The target is the molybdopterin synthase sulfur carrier subunit from Rhodococcus, and the binder is a nanobody; residues in both are numbered sequentially along the chains shown.

Target sequence: MVEVRYFAGAKDASGCASETFELPEGSDLTALRAAVLDRHGTALEDVLRVSAFLVGDALTRDLSTTVGDRVDVLPPFAGG

Starting nanobody sequence: EVQLVESGGGLVQAGGSLRLSCVASGIDISLYWMAWYRQPPGNERDWVATILGEDILYADSVKGRFTVSRDNAKNTLYLQMNSLEPEDTATYYCWDLDNDIWGQGTLVTVSS

Here is the predicted structure of the unmutated complex.
């Protein structure tokens, strides 16, 4: 189980502060992003494209990063 | 131009406390994800904490010992470090996540 927490604009776009996903062991942020979009549709597409992610103690934009038990979605206020 | 300048580092005995400051210019830090990182000697930079508005996130290794705050009037980010241990020895950096701007760092040495 992976807990996803949404902050700032991602919270507004998803309509929730957090939720859980079941992903195969060793899944990366690419797989997590796909699962999030599958559940929420295109509402989160633009937000996820510009967000950084906090995976455990790693703050990253690299989607090949293997997820652990928790991922935080951190969209910017400014584009970038 | 945007600058971040850290200060407050120094030599402290284990169990002690320090407060680091990061003074920003050229941006309003209340509008961006701001972070603290640390680089132990001979190691890579490790994430310590990040803040935007009321949302504050801490690495598990510092949770309960470190507190991030900010003073928007002074455009300054703070890291209050309590119960310091020798493994906290590192150069501490502030980082503007959204603009990808780093400070120059301030060295914290914790002696046993």
């Amino acid at each position: 189980m992976v807990e996803v927490r949404y902050f700032a604009g991602a919270k507004d776009a998803s309509g929730c502060a957090s939720e859980t996903f079941e992903l195969p062991e060793g899944s990366d942020l690419t797989a997590l992003r796909a699962a999030v979009l599958d559940r929420h549709g295109t509402a989160l597409e633009d937000v996820l494209r510009v967000s950084a992610f906090l995976v455990g103690d790693a703050l990253t934009r690299d989607l090949s990063t293997t997820v652990g038990d928790r991922v935080d979605v951190l969209p910017p206020f400014a584009g970038g | 131009e945007v600058q971040l300048v850290e200060s407050g580092g120094g030599l402290v005995q284990a169990g002690g406390s320090l407060r680091l400051s990061c003074v920003a210019s050229g941006i309003d830090i209340s509008l961006y994800w701001m972070a603290w990182y640390r680089q132990p000697p001979g190691n890579e930079r490790d994430w310590v904490a990040t803040i935007l508005g009321e949302d504050i996130l801490y690495a598990d290794s510092v949770k309960g010992r470190f507190t991030v705050s900010r003073d928007n009037a002074k455009n300054t980010l703070y890291l209050q470090m309590n119960s310091l241990e020798p493994e906290d020895t590192a150069t501490y950096y502030c980082w503007d996540l959204d603009n990808d701007i780093w400070g120059q760092g301030t060295l914290v040495t914790v002696s046993s």

Every structure and every binding outcome below was computed from a modelled interface; none was measured.

## Mutant 1: Trp33Leu

The first mutant carried a single replacement in CDR1, Trp33Leu. Computed binding went up by a large margin, and the mutant became the current lead. In the start, Trp33 lay against the target's Phe7 and Leu74, and its side chain hydrogen-bonded to the backbone of Pro75. Leu33 rested on Leu74 and Pro76 instead and formed a backbone-to-backbone hydrogen bond with Pro76. Nearby, the binder's Leu31 gained a similar bond with Ala78, and Tyr32 reached Phe77. The smaller leucine probably let CDR1 settle closer to the target's C-terminal tail.

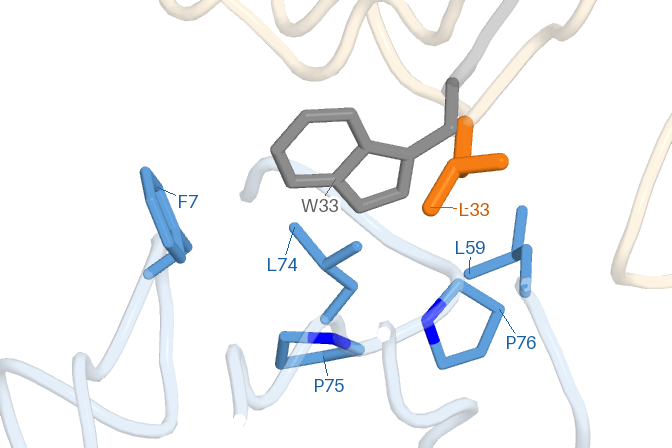
Trp33Leu, with the old side chain in gray, the new one in orange and the target's Phe7, Leu59, Leu74, Pro75 and Pro76 in blue. Each close-up shows one of several predicted models, with close polar atoms joined by dashes; the text counts only contacts that most of the models share.

## Mutant 2: Leu33Pro, Gly53Ala and Ala59Ser

Leu33Pro in CDR1 was combined with Gly53Ala and Ala59Ser in CDR2. Computed binding fell sharply, so the current lead stayed in place. Before the change, Leu33 held Leu74 and Pro76, Gly53 lay at the edge of Ala78, and Ala59 sat against Asp57. The model gave no reliable placement for the mutant, so no new contacts can be read. Proline is poorly suited to backbone hydrogen bonding, which may have hurt at position 33, but the three replacements were not separated.

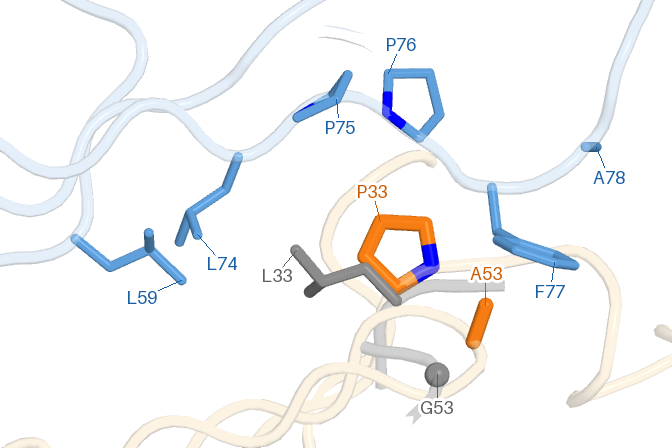
Leu33Pro and Gly53Ala, with the target's Leu59, Leu74, Pro75, Pro76, Phe77 and Ala78.

## Mutant 3: Leu31Phe, Asp98Glu and Asn99His

This mutant joined Leu31Phe in CDR1 to Asp98Glu and Asn99His in CDR3. Computed binding went up, and all three replacements were carried forward in the new current lead. Phe31 kept the backbone hydrogen bond with Ala78, although the contact Leu31 had made with Phe77 was not retained. Glu98 touched Phe77 where Asp98 had touched Pro76, and the binder's Leu52 also reached Phe77. Residue 99 had no steady target contact before or after. These modest shifts do not clearly explain the gain, nor show which replacement produced it.

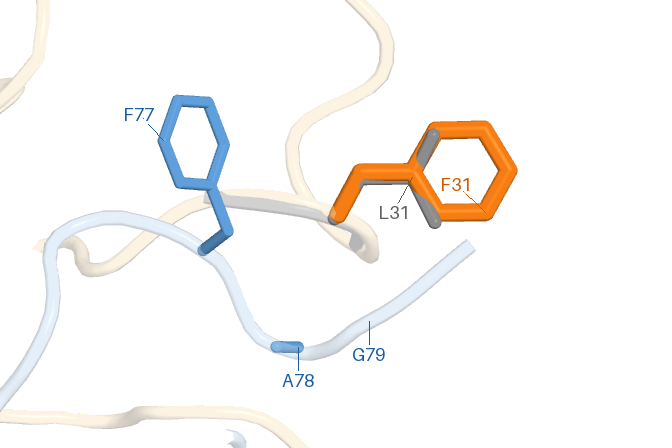
Leu31Phe, with the target's Phe77, Ala78 and Gly79.

## Mutant 4: Tyr32Ser and Leu33Val

Two neighbours in CDR1 were changed together, Tyr32Ser and Leu33Val. The result was a large drop in computed binding, and the current lead was kept. Tyr32 had lain against Phe77, while Leu33 had covered Leu74 and Pro76 and bonded to the backbone of Pro76. The mutant had no dependable modelled position. Both new side chains are smaller, and serine lacks an aromatic ring, so lost contact area is a plausible cause.

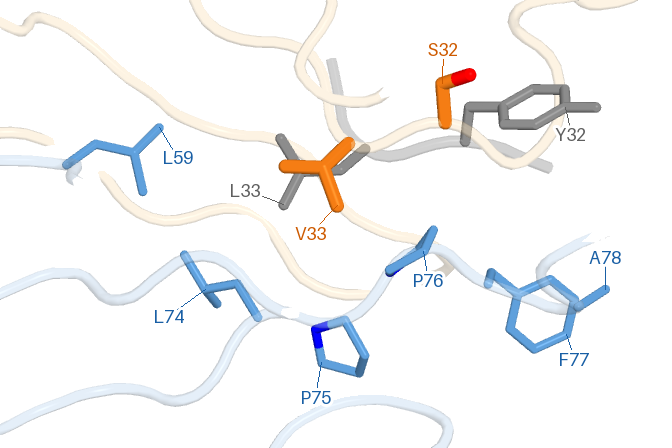
Leu33Val and Tyr32Ser, with the target's Leu59, Leu74, Pro75, Pro76, Phe77 and Ala78.

## Mutant 5: Gly53Tyr

Here the only replacement was Gly53Tyr, in CDR2. Computed binding went down, and the current lead did not change. Gly53 had made only slight contact with Ala78, whereas Tyr53 pressed fully against it. An added contact therefore did not bring a gain; the bulk of tyrosine, where glycine has no side chain, may have carried a cost that the contacts do not show.

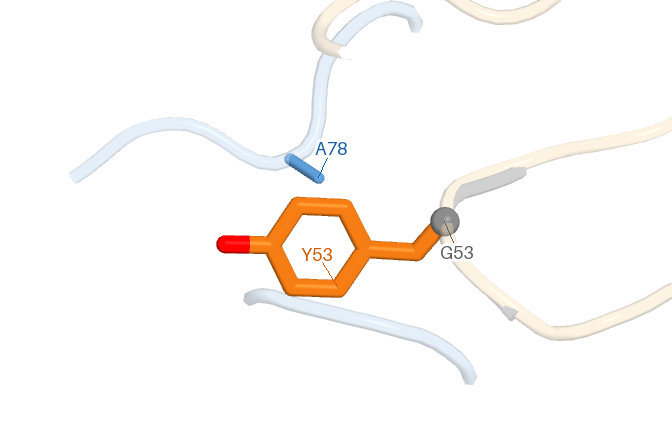
Gly53Tyr, with the target's Ala78.

## Mutant 6: Phe31Ile and Leu97Phe

Phe31Ile in CDR1 was paired with Leu97Phe in CDR3. This pair lowered computed binding, leaving the current lead as it was. Ile31 kept the backbone hydrogen bond with Ala78, and Phe97 covered the same residues as Leu97 had: Ala52, Arg61 and Pro76. The losses lay elsewhere, where the binder's Ala59 left Asp57 and Glu98 left Phe77. Those lost contacts may account for the drop, but neither replacement can be blamed alone.

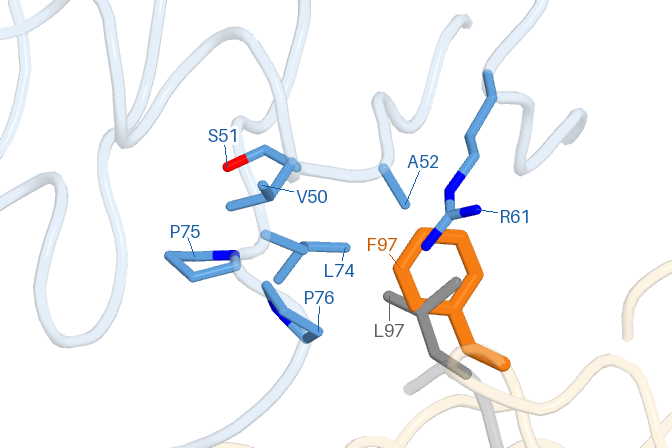
Leu97Phe, with the target's Val50, Ser51, Ala52, Arg61, Leu74, Pro75 and Pro76.

## Mutant 7: Phe31Ala, Tyr32Arg and Leu33Phe

Three consecutive CDR1 residues were replaced: Phe31Ala, Tyr32Arg and Leu33Phe. Computed binding went far down, and the current lead stood. Ala31 retained the backbone bond with Ala78, Arg32 still lay on Phe77, and Phe33 kept every contact of Leu33 while adding Leu59. The binder's Leu57, however, lost Leu54. So small a loss hardly explains so large a drop; giving up the aromatic rings at 31 and 32 may have contributed.

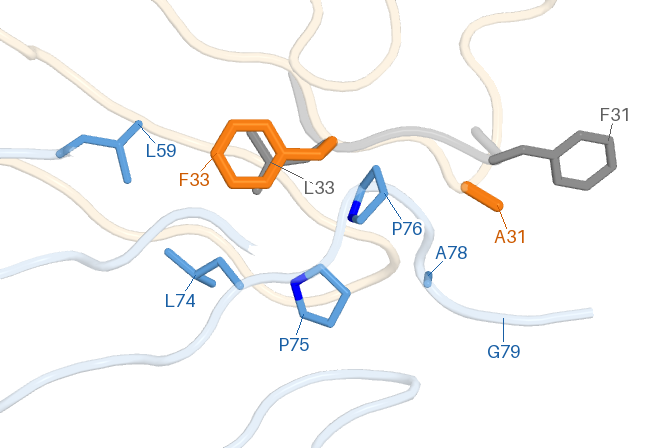
Leu33Phe and Phe31Ala, with the target's Leu59, Leu74, Pro75, Pro76, Ala78 and Gly79.

## Mutant 8: Asp55Val and Ala59Tyr

Both replacements, Asp55Val and Ala59Tyr, fell in CDR2. Computed binding declined, and neither was carried forward. Val55 touched Phe7 just as Asp55 had, and Tyr59 touched Asp57 just as Ala59 had. The listed contacts therefore offer no explanation, and the two effects remain unseparated.

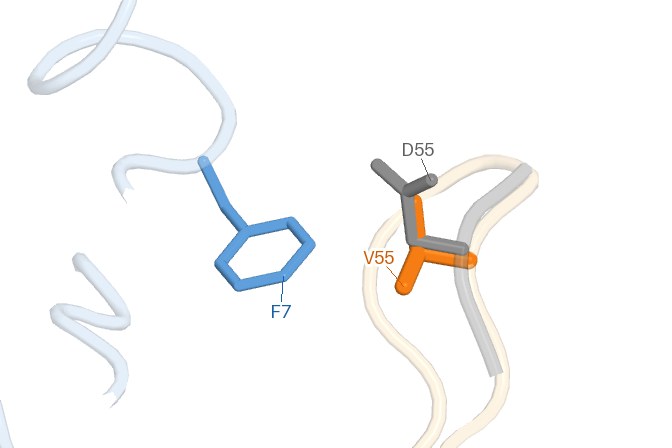
Asp55Val, with the target's Phe7.

## Mutant 9: Phe31Tyr, Tyr32Asp and Leu57Phe

Phe31Tyr and Tyr32Asp in CDR1 were combined with Leu57Phe in CDR2. There was a steep fall in computed binding, so the current lead remained. Tyr31 lay on Phe77 but lost the backbone bond with Ala78, and Asp32 had no steady target contact. Leu33, though unchanged, lost both its contact and its bond with Pro76. Phe57 held Phe7, Leu54 and Leu74, exactly as Leu57 had. The small, charged aspartate was probably a poor substitute for tyrosine beside Phe77, though the mutant does not isolate it.

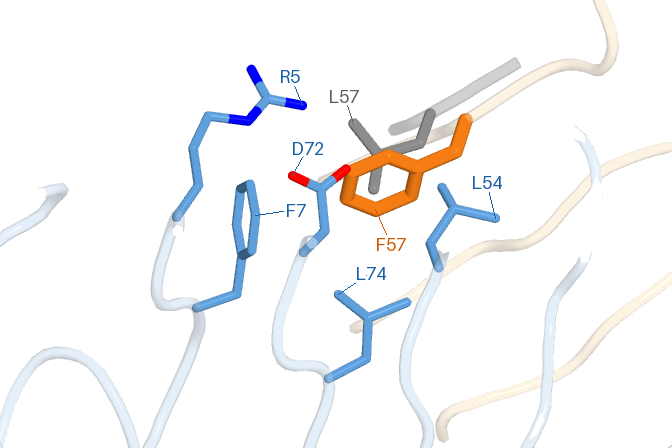
Leu57Phe, with the target's Arg5, Phe7, Leu54, Asp72 and Leu74.

## Mutant 10: Asp55Tyr and Leu57Met

Asp55Tyr and Leu57Met were made together in CDR2. Computed binding went down, and the current lead was retained. Tyr55 kept Phe7 and added Ala8, while Met57 held the same three residues as Leu57. The one listed loss was the binder's Leu52 leaving Phe77. That may have mattered, but the contacts give no firm reason.

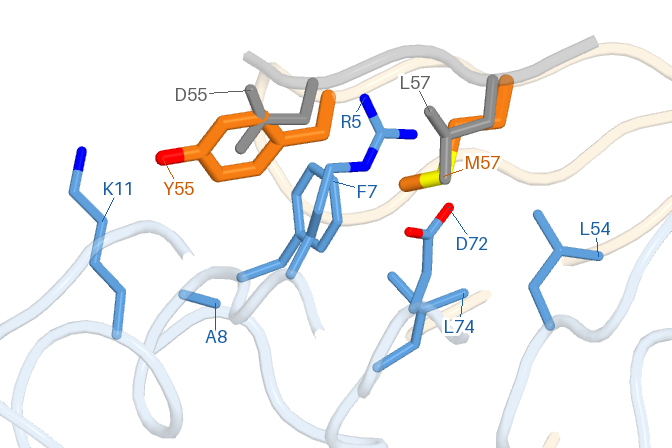
Leu57Met and Asp55Tyr, with the target's Arg5, Phe7, Ala8, Lys11, Leu54, Asp72 and Leu74.

## Mutant 11: Leu33Trp

This mutant returned tryptophan to position 33 in CDR1, as Leu33Trp alone. Computed binding dropped by a large margin, and the current lead kept Leu33. Trp33 touched Phe7, Leu74 and Pro76, and its side chain again bonded to the backbone of Pro75. In exchange, the backbone bond with Pro76 disappeared, as did the one between Phe31 and Ala78, and Leu52 left Ala8 and Leu74. The larger side chain probably displaced its neighbours.

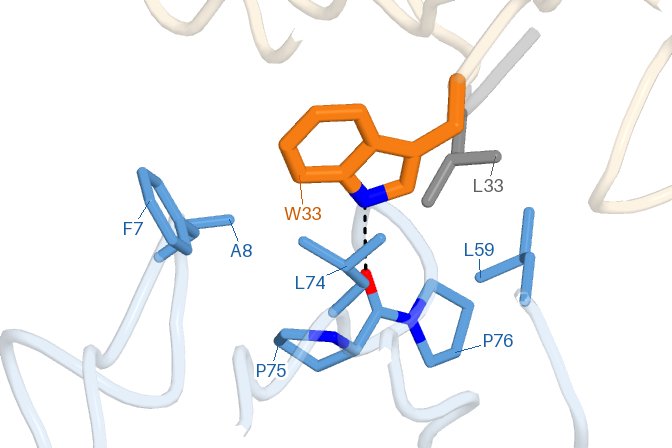
Leu33Trp, with the target's Phe7, Ala8, Leu59, Leu74, Pro75 and Pro76.

## Mutant 12: Phe31Asp and Leu33Trp

Leu33Trp was next joined by Phe31Asp, also in CDR1. Computed binding was again much lower, and the current lead was unchanged. Trp33 made the same contacts as in the previous mutant, but Asp31 only grazed Pro76, Phe77 and Ala78, without the backbone bond. Tyr32 also lost Phe77. A charged side chain suits this largely nonpolar stretch poorly, which may have added to the cost of Trp33.

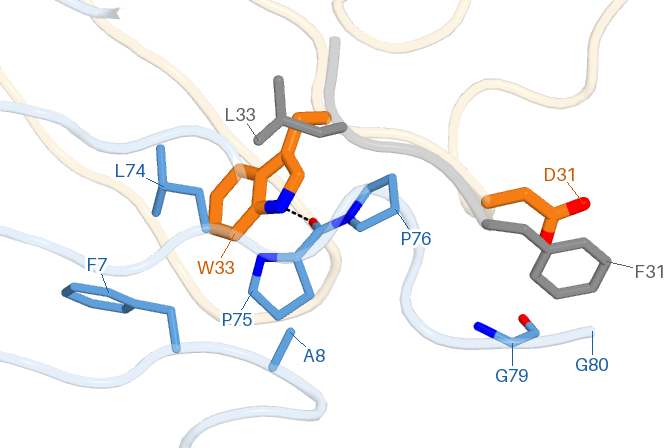
Leu33Trp and Phe31Asp, with the target's Phe7, Ala8, Leu74, Pro75, Pro76, Gly79 and Gly80.

## Mutant 13: Phe31Gly, Leu33Trp and Gly53Asp

Phe31Gly and Leu33Trp in CDR1 were tested with Gly53Asp in CDR2. Computed binding plunged, and none of the three was kept. Gly31 made only passing contact with Phe77, and Asp53 had no steady contact. Trp33 held Phe7, Leu74 and the backbone of Pro75, but not Pro76. Ala59 also lost Asp57. With no side chain at 31, little was left there to cover Phe77.

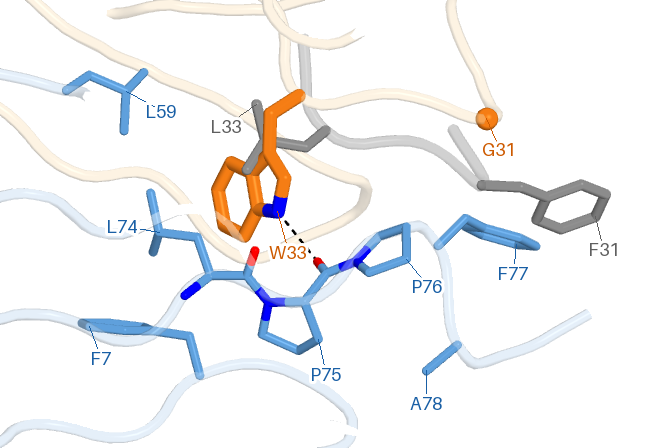
Leu33Trp and Phe31Gly, with the target's Phe7, Leu59, Leu74, Pro75, Pro76, Phe77 and Ala78.

## Mutant 14: Ser30Ala and Leu57Phe

Ser30Ala in CDR1 was combined with Leu57Phe in CDR2. Computed binding went up, and both replacements entered the new current lead. Ala30 stayed at the margin of Ala78, as Ser30 had, and Phe57 kept Phe7, Leu54 and Leu74. Phe31 gained Phe77 and Gly80, while Leu52 and Glu98 gave up Phe77. Better use of Phe31 may explain the rise, but the two replacements cannot be told apart.

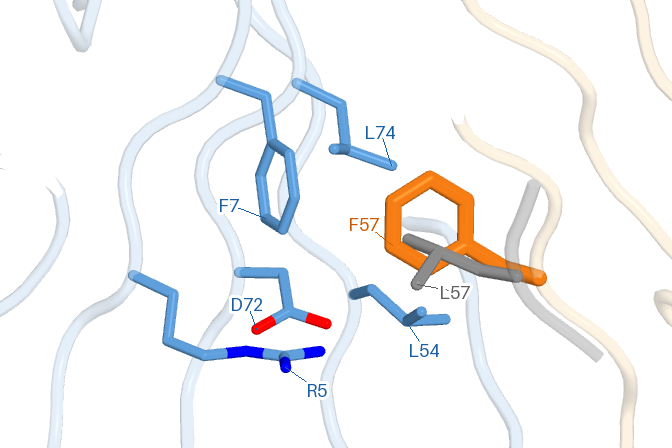
Leu57Phe, with the target's Arg5, Phe7, Leu54, Asp72 and Leu74.

## Mutant 15: Phe57Glu

A single CDR2 replacement, Phe57Glu, was tried on this lead. Computed binding collapsed, and Phe57 was retained. Glu57 formed a salt bridge with Arg5 but gave up Phe7, Leu54 and Leu74, and it lay near the like-charged Asp72. The salt bridge evidently did not repay the lost nonpolar contact and the added repulsion.

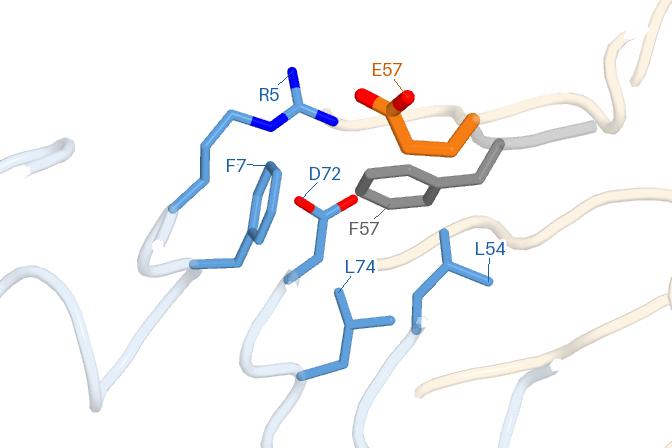
Phe57Glu, with the target's Arg5, Phe7, Leu54, Asp72 and Leu74.

## Mutant 16: Phe31Asp and Leu33Trp

The CDR1 pair Phe31Asp and Leu33Trp was repeated, now beside Ala30 and Phe57. Computed binding went far down once more, and the current lead held. Phe31 had covered Phe77, Gly79 and Gly80, and Leu33 had covered Leu74 and Pro76; both had backbone bonds to the tail. The mutant's modelled position was too uncertain to read. Losing the aromatic ring at 31 for a charge probably contributed.

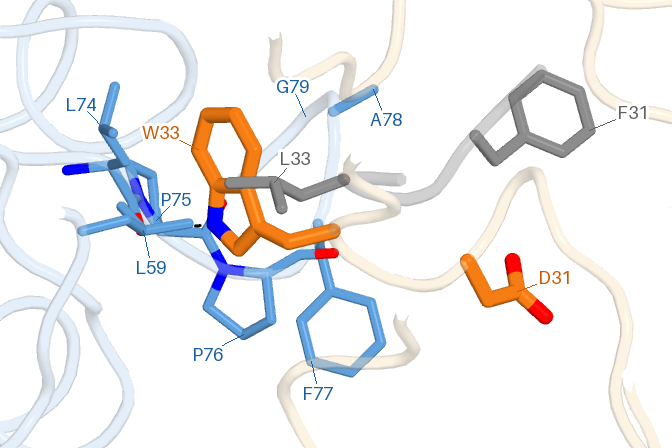
Leu33Trp and Phe31Asp, with the target's Leu59, Leu74, Pro75, Pro76, Phe77, Ala78 and Gly79.

## Final design

The best design overall was mutant 14, with Ser30Ala, Leu31Phe, Trp33Leu, Leu57Phe, Asp98Glu and Asn99His. Its computed binding was far above that of the start.

Final nanobody sequence: EVQLVESGGGLVQAGGSLRLSCVASGIDIAFYLMAWYRQPPGNERDWVATILGEDIFYADSVKGRFTVSRDNAKNTLYLQMNSLEPEDTATYYCWDLEHDIWGQGTLVTVSS

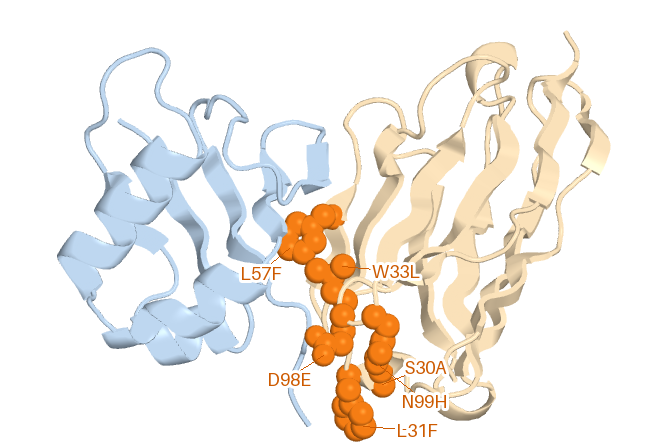
The whole final complex, with the target in pale blue, the nanobody in pale orange and the side chains that differ from the start as orange spheres.

## What this target wants from a binder

The predictions favor a nonpolar CDR1 that follows the target's tail from Pro75 to Gly80. Position 33 carries the clearest lesson: leucine was preferred to tryptophan in both single-replacement tests. Proline, valine and phenylalanine also appeared there only in mutants that lost, though always in company. Phenylalanine at 31 and tyrosine at 32 are the favored aromatics beside Phe77; the alternatives all failed, but never alone.

In CDR2, position 57 needs a nonpolar side chain against Phe7, Leu54 and Leu74. Glutamate there was costly by itself, while phenylalanine appeared in both a losing and a winning combination, so its advantage over leucine is unproven. Position 53 is best left as glycine, since tyrosine alone lowered computed binding. Asp55, Ala59 and Leu97 are also safest unchanged, on weaker evidence from combined replacements. The separate contributions of Ala30, Glu98 and His99 remain unknown.

The things to avoid are bulk at 33 and 53 and charge at 57, and probably charge at 31 and 32 as well. New contacts alone are a poor guide: several mutants gained them and still fell in computed binding.